The C-terminal sorting domain-containing protein of the Por secretion system, from the Chryseobacterium group, poses a problem of mixed chemistry. The site considered here is built largely of β-strands, with aromatic and aliphatic side chains lying among acids and bases. A binder must cover the greasy patches without stranding the charges beside them.

The target sequence is: MKNIMKLSLLIGAFLISTSFSAKDGVFSISLGEVTAKTLHFEVSNAQNVSLYLYDDKKGEIYSENTGNREVVEKSYDLSNLTEGNYYLVAESAIKIEKYKVTIGKDGKVVADKTPVSAINKPEYTINKNVVKLKMSNVAGDVKVSIYDTANNTYYSKDNVAKDGLIDLTFDLNPENPETYIINVEKDGDNFSRMISLK

The starting binder, a 117-residue nanobody, is: QVQLQESGGGLVQPGGSLRLSCAASGSISSFKDAGWYRQAPGKQREPVAISYLYDSSDYAEPVKGRFTISRDNAQNKVYLQMNSLKPEDTAVYYCWLKLSFRRRSSWGQGTQVTVSS

Predicted starting complex, target first:
Amino acid sequence: MKNIMKLSLLIGAFLISTSFSAKDGVFSISLGEVTAKTLHFEVSNAQNVSLYLYDDKKGEIYSENTGNREVVEKSYDLSNLTEGNYYLVAESAIKIEKYKVTIGKDGKVVADKTPVSAINKPEYTINKNVVKLKMSNVAGDVKVSIYDTANNTYYSKDNVAKDGLIDLTFDLNPENPETYIINVEKDGDNFSRMISLK
Amino acid sequence: QVQLQESGGGLVQPGGSLRLSCAASGSISSFKDAGWYRQAPGKQREPVAISYLYDSSDYAEPVKGRFTISRDNAQNKVYLQMNSLKPEDTAVYYCWLKLSFRRRSSWGQGTQVTVSS
Repeated sequence: MKNIMKLSLLIGAFLISTSFSAKDGVFSISLGEVTAKTLHFEVSNAQNVSLYLYDDKKGEIYSENTGNREVVEKSYDLSNLTEGNYYLVAESAIKIEKYKVTIGKDGKVVADKTPVSAINKPEYTINKNVVKLKMSNVAGDVKVSIYDTANNTYYSKDNVAKDGLIDLTFDLNPENPETYIINVEKDGDNFSRMISLK
Repeated sequence: QVQLQESGGGLVQPGGSLRLSCAASGSISSFKDAGWYRQAPGKQREPVAISYLYDSSDYAEPVKGRFTISRDNAQNKVYLQMNSLKPEDTAVYYCWLKLSFRRRSSWGQGTQVTVSS
């Protein structure tokens, strides 16, 4: 009985684990202390998470994907980087988080453990010509634009979150144009989606 | 800087097939969204197919079921398989990449596809 219960629990945990995988992209970042100009951090629930290190002026320095892991530990050696502002960015299907890393004149590396930007990505529901756009845990406003490939704009407005929620519904004309582009801008990030009404 | 090189265009008869290829190069190359746009004479550049990193691909209505986009992230390449080609598919086809943060787009030089009997 005891071994049978352990085996049943393991089988149940395996089945439950596959169900939990349906929530891919809910990662957590734990920044460690910087030692010897090396940034240490851990990514929890690290399933298909893209990691970037970039310079605000020069762009991407390094990128990788975590694959499908529960926990990933990383050490980024920053000793060859010059003075300036850098960003560690973690992105999944559902969110993006950015952490500022500063390298001073003396070469000292300081990493802020609170993200400078944390965005839950827009979620779209498309039913015929009706598009619903939702974003959760939003601080402040987002700019939403809807346009076509001929530069005709059909909507462009700053939308203020209500209790952290952006919840918009658009009834689009399916016959002219047949293709729309919806863009959400927040904190310098743009999230575009092509919408074909058929 | 990321540089894009298309290949695989050419002249083909109606009903034929072509496979376009786009190779991305540069010091660091990682792309999120990749796609193909086209521009026919006298028309604006329009999206044809977009491969999203975290979602299903989208296709323009005139090409659904005939065109298939695919990507090889390890080699920084994106492909467009074009089947059952029609004269109205005649255009210059441009590779497009949306890169890492800032989602800056990069464009290729274009490759001509001509579908003519």

Each effect described here comes from a prediction of the interface, so structures and outcomes alike are computed, not measured. Numbering runs sequentially along each chain and follows no antibody scheme. All mutations are in the binder, and each round is compared with the parent sequence, the best design up to that point.

Round 1 introduces I28V, Y54R and D58Y, and the variant is predicted to be a worse binder than the parent sequence. No reliable pose emerges, so only the old contacts offer clues. Binder Y54, in CDR2, lies against target N48, E91, S92 and A93 and hydrogen-bonds to S50 and nearby backbone. Binder D58 forms a salt bridge with target R193, while I28 only grazes target E60. Losing the ring or the charge pair could be responsible.

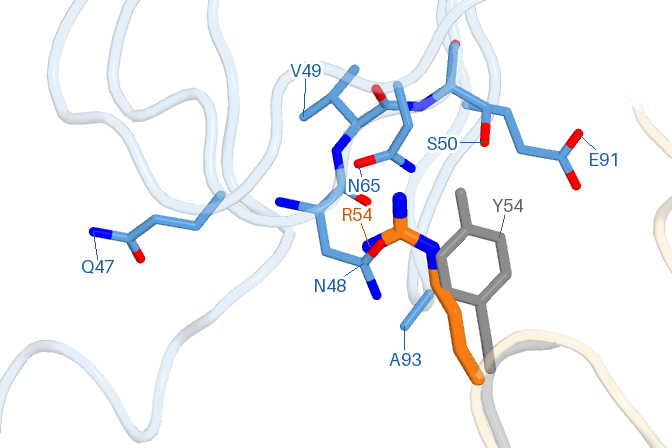
Y54R laid onto the parent's pose near target N48, S50, E91 and A93, with the old side chain gray, the new one orange and target residues blue. The close-ups each come from a single predicted structure, whose polar contacts are dashed; the discussion ignores those that don't recur across predictions.

In round 2, the complex bearing S30M, K32R and S100G is likely tighter than the parent's. In CDR1, M30 trades a hydrogen bond to target S63 for packing across S50, Y52, S63, E64 and N65, a shallow surface that a flexible methionine can follow. Binder R32 keeps the salt bridge to target E91 and adds a hydrogen bond to target Y52, though it approaches the like-charged K121. In CDR3, G100 gives up most of serine's contact with that tyrosine. Broader coverage plausibly explains the gain, and all three mutations are carried forward.

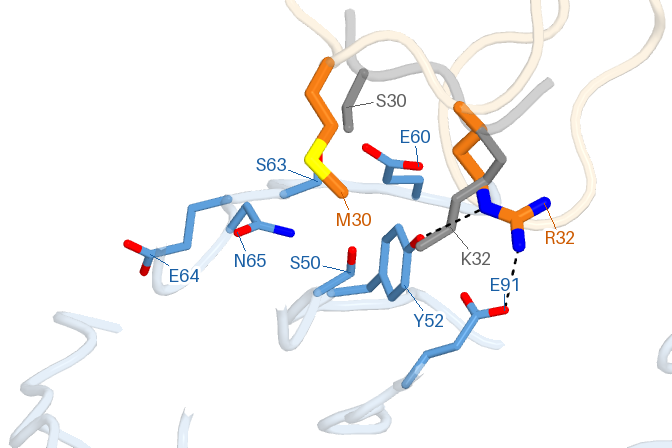
S30M and K32R beside target S50, Y52, S63, N65 and E91.

In round 3, D55L with F101H confers greatly diminished predicted binding, and no dependable pose. Binder D55 has little contact with target R193 in this parent, whereas F101, in CDR3, nestles among target Y52, Y54, V89, I96, K98 and D189. The smaller, more polar histidine probably suits that largely hydrophobic patch poorly, although D55L may share the blame.

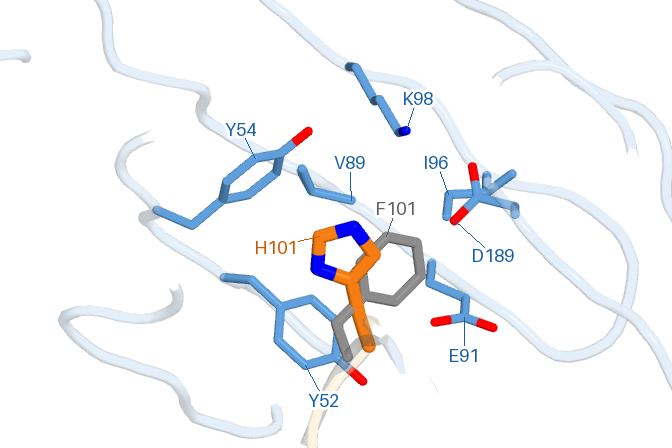
F101H among target Y52, Y54, V89, I96 and K98.

If the binder takes on S29T and Y54L, as in round 4, its engagement will likely be severely impaired. The complex cannot be modelled with confidence. Threonine adds a methyl group where binder S29 hydrogen-bonds to target E60, and leucine offers neither the flat face nor the hydroxyl of binder Y54. Either could matter.

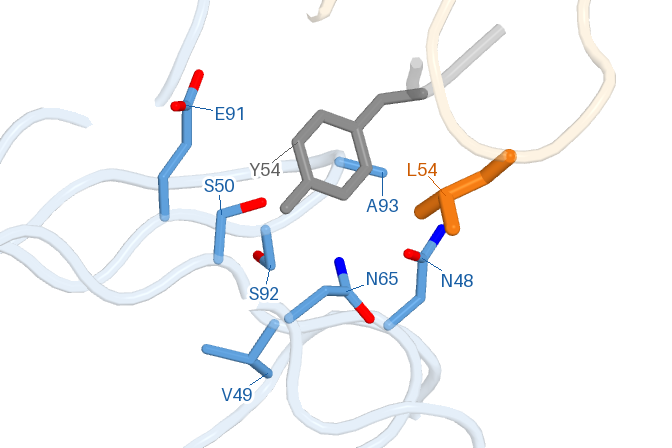
Y54L overlaid on the parent's pose near target N48, S50, E91 and A93.

Round 5 combines Y54V, D55K and R103S, a set predicted to be strongly destabilizing for binding. Again the pose is uncertain. Valine shortens the reach of binder position 54, lysine brings a positive charge near target R193, and serine may forfeit the hydrogen bond from binder R103 to the backbone of target E60.

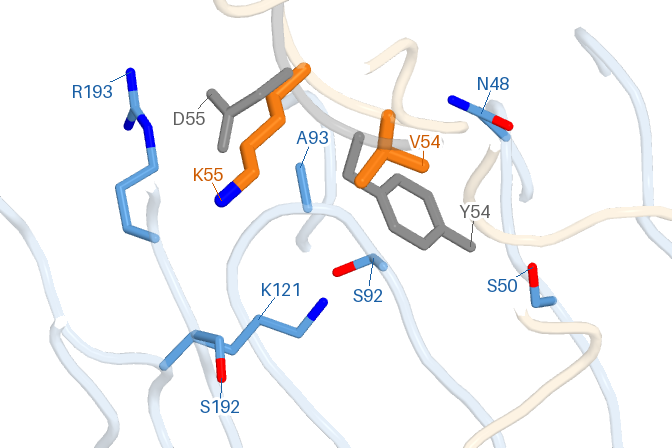
Y54V and D55K overlaid on the parent's pose near target N48, A93 and R193.

With Y54S, F101K and R102Q in round 6, predicted binding suffers badly and no trustworthy pose remains. Both aromatic contacts are removed together. So is the charge of binder R102, which pairs with target D189 while the side chain lies on target Y54 and hydrogen-bonds to the backbone of D187 and G188.

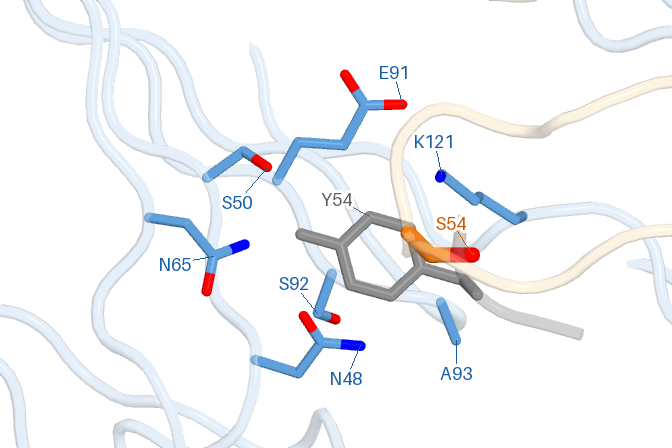
Y54S near target N48, S50, E91 and A93.

The round 7 variant, L53I with Y54D, is predicted to bind about as well as the parent sequence. Binder I53, like the leucine, makes only glancing contacts. D54 loses the tyrosine's hydrogen bonds and most of its packing, but still touches target A93 and forms a salt bridge with R193, which also gains a hydrogen bond from binder S56. These polar links appear to compensate, so a ring is not the only workable choice at 54. The parent sequence is retained.

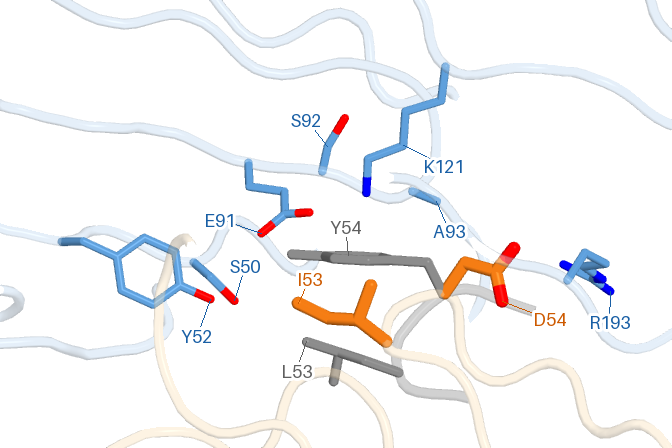
Y54D and L53I near target E91, A93, K121 and R193.

Round 8 brings Y59R, G100S and R102K, and the complex is likely looser than the parent's. Binder R59 gains a backbone hydrogen bond to target S196 as binder E61 loses one, and S100 again rests on target Y52. K102 stays against target Y54 but loses arginine's hydrogen bonds and its pairing with D189. The salt bridge from binder D58 to target R193 also disappears. Conserving a charge does not necessarily conserve its contacts.

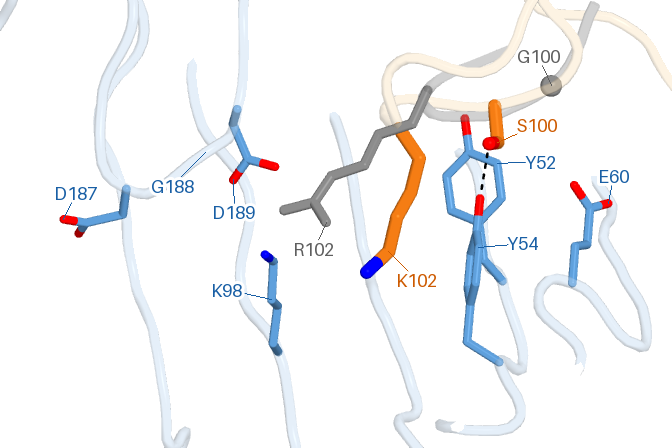
R102K and G100S near target Y52, Y54, D187 and D189.

In round 9, I50V, G100A and R102K together confer diminished predicted binding. Binder V50 still meets target M194, but A100 only brushes D189, and K102 scarcely reaches G188 and N190. Binder R32 and F101 pick up bonds to target D189, while S29 loses target E60 and M30 loses some packing. Lysine's failure to reproduce the guanidinium network may again contribute, although both variants containing it also replace G100.

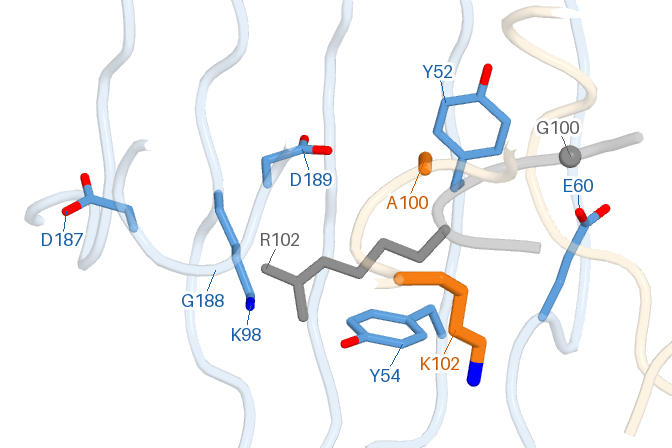
R102K and G100A near target Y54, G188 and D189.

With L53T, Y54Q and F101N in round 10, engagement will likely be much impaired. The pose shifts, and binder T53 remains marginal. Q54 keeps some packing on target N48, S92 and A93 without the tyrosine's hydrogen bonds. N101 withdraws from target Y52, V89 and I96, and binder R102 comes off target Y54. A small polar amide seems a poor cover for the hydrophobic patch.

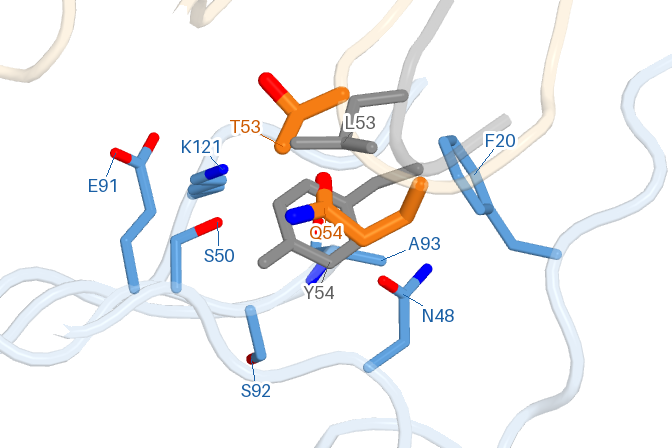
Y54Q and L53T near target N48, S50, S92 and A93.

Round 11 introduces Y54F, S56D and R102Y, predicted to be strongly stabilizing for binding. Binder F54 keeps the packing on target N48, E91, S92 and A93 without the hydrogen bonds, suggesting that the hydroxyl is dispensable. D56 makes no lasting contact. Y102 packs on target Y52, Y54, V89 and D189 and hydrogen-bonds to D189, while binder F101 shifts toward E91. Tyrosine plausibly helps by serving both the greasy patch and its acidic edge, without arginine's repulsion from target K98. No mutation is tested alone, and all three enter the parent sequence.

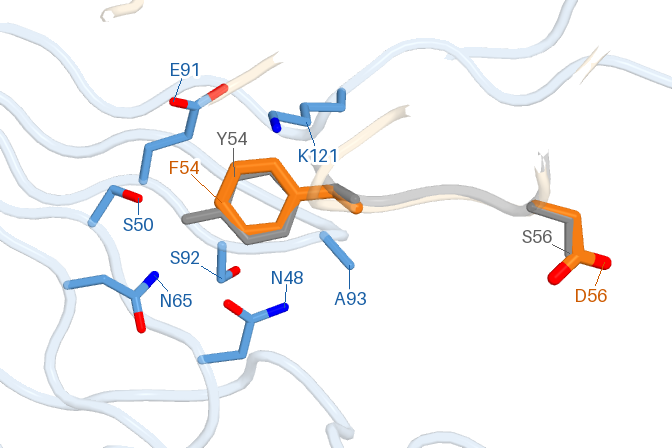
Y54F and S56D near target N48, E91, S92 and A93.

With F54E, Y59P and F101K in round 12, predicted binding suffers severely, leaving no credible pose. Charges replace the binder rings at 54 and 101, the latter now packed against target Y52, E91, I96, D189 and F191. Burying lysine there is probably costly, and proline may distort the backbone beside target M194 and S196. Given the tolerance of D54, the acid alone cannot be assumed responsible.

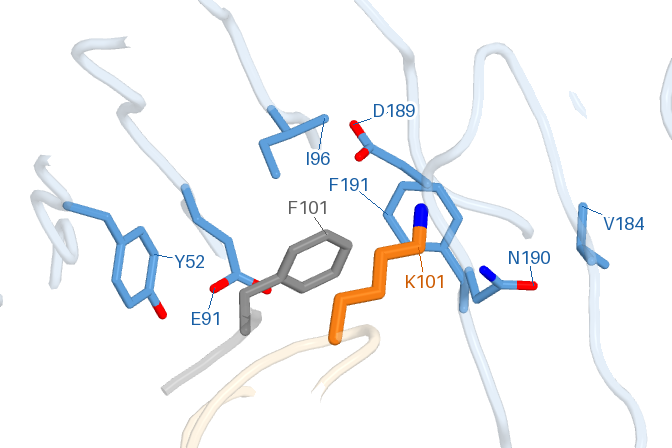
F101K overlaid on the parent's pose near target Y52, E91, I96 and F191.

The round 13 variant, R32L with F101L, is predicted to be a worse binder than the parent sequence. Binder L32 escapes the repulsion from target K121 but sacrifices the salt bridge to E91. L101 retains packing only on target Y52. Hydrophobicity by itself seems insufficient when a charge pair and a good fit are lost.

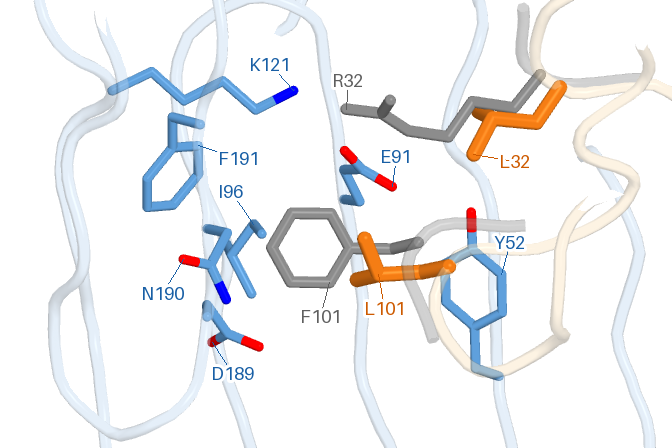
F101L and R32L near target Y52, E91, I96 and F191.

In round 14, the complex bearing R32G, I50V and Y52L is likely far looser, and its geometry is unresolved. Glycine removes the salt bridge to target E91, valine trims the side chain resting on M194, and leucine cannot make the hydrogen bond from binder Y52 to the M194 backbone. Anchors in both CDR1 and CDR2 are probably weakened.

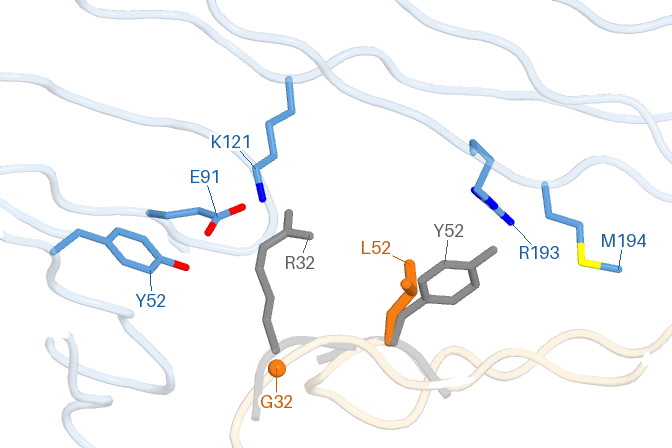
Y52L and R32G overlaid on the parent's pose near target E91, R193 and M194.

In round 15, L99P with F101P confers improved predicted binding. Binder P99, like the leucine, has no persistent target contact. P101 packs on target Y52, V89, E91 and I96, and its backbone hydrogen-bonds to target Y54. Binder Y102 leaves those two tyrosines, while S27 and S29 gain hydrogen bonds to target E60. Position 101 thus needs no aromatic ring in this setting. The prolines may hold CDR3 in a shape that fits the patch, and both are carried forward.

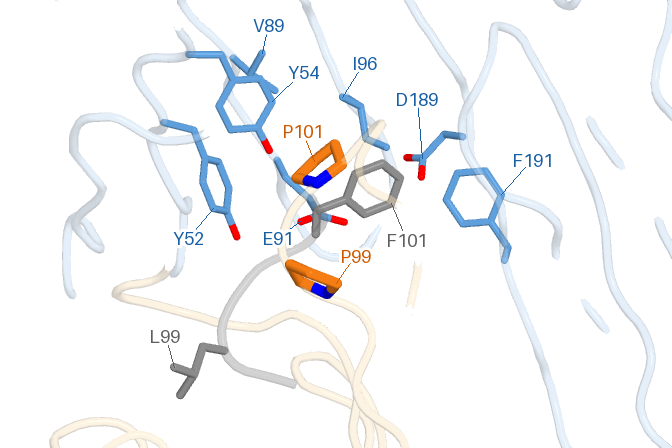
F101P and L99P near target Y52, Y54, V89 and I96.

If the binder takes on S29H and G100F, as in round 16, its engagement will likely be greatly impaired. Binder H29 packs on target E60 but loses serine's hydrogen bonds to E60 and S63. F100 gains contact with target Y52, Y54, G59 and E60, yet binder S27 and R32 lose hydrogen bonds and M30 leaves target S50. The added bulk appears to unsettle CDR1.

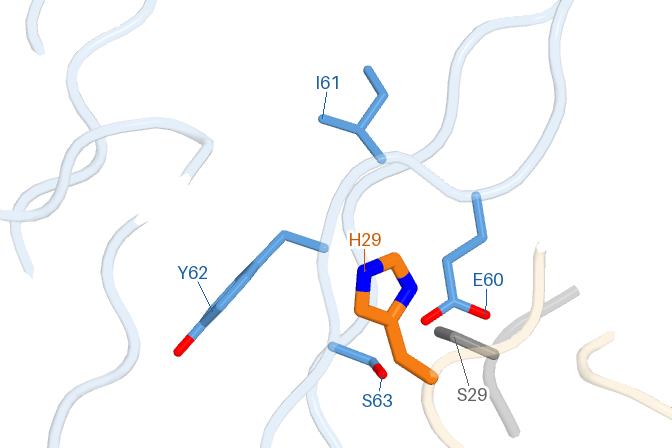
S29H beside target E60, Y62 and S63.

The best design overall comes from round 15 and carries S30M, K32R, Y54F, S56D, L99P, F101P and R102Y. Its interface is modelled with confidence, and it is predicted to bind far better than the start.

Its sequence is: QVQLQESGGGLVQPGGSLRLSCAASGSISMFRDAGWYRQAPGKQREPVAISYLFDDSDYAEPVKGRFTISRDNAQNKVYLQMNSLKPEDTAVYYCWLKPGPYRRSSWGQGTQVTVSS

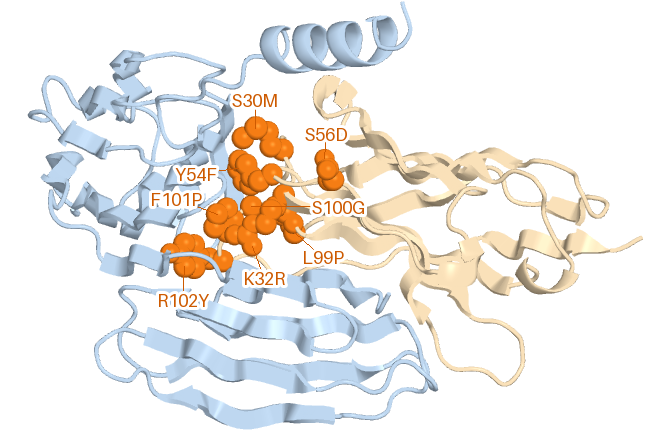
The final complex, with the target pale blue, the binder pale orange and side chains that differ from the start as orange spheres.

For this target, the predictions favor close-fitting hydrophobic contacts bordered by matched polar groups, though these preferences are inferred from grouped mutations. In CDR3, position 101 suits proline or phenylalanine against target Y52 and I96, while tyrosine at 102 spans V89, I96 and the polar rim around S117 and D189. In CDR1, they favor a small hydrogen-bonding residue at 29 for target E60 and S63, methionine at 30 over target Y52, and arginine at 32 for E91 and D189. In CDR2, position 54 does best with an aromatic ring against target N48, S92 and A93, although aspartate is tolerated alongside L53I. Binder I50 and Y52 hold target M194, and the acids at 55 and 58 pair with R193.

The predictions discourage polar or charged side chains at binder position 101, lysine at 102, bulk at 29 and 100, aliphatic replacements at 54, and removal of the positive charge at 32.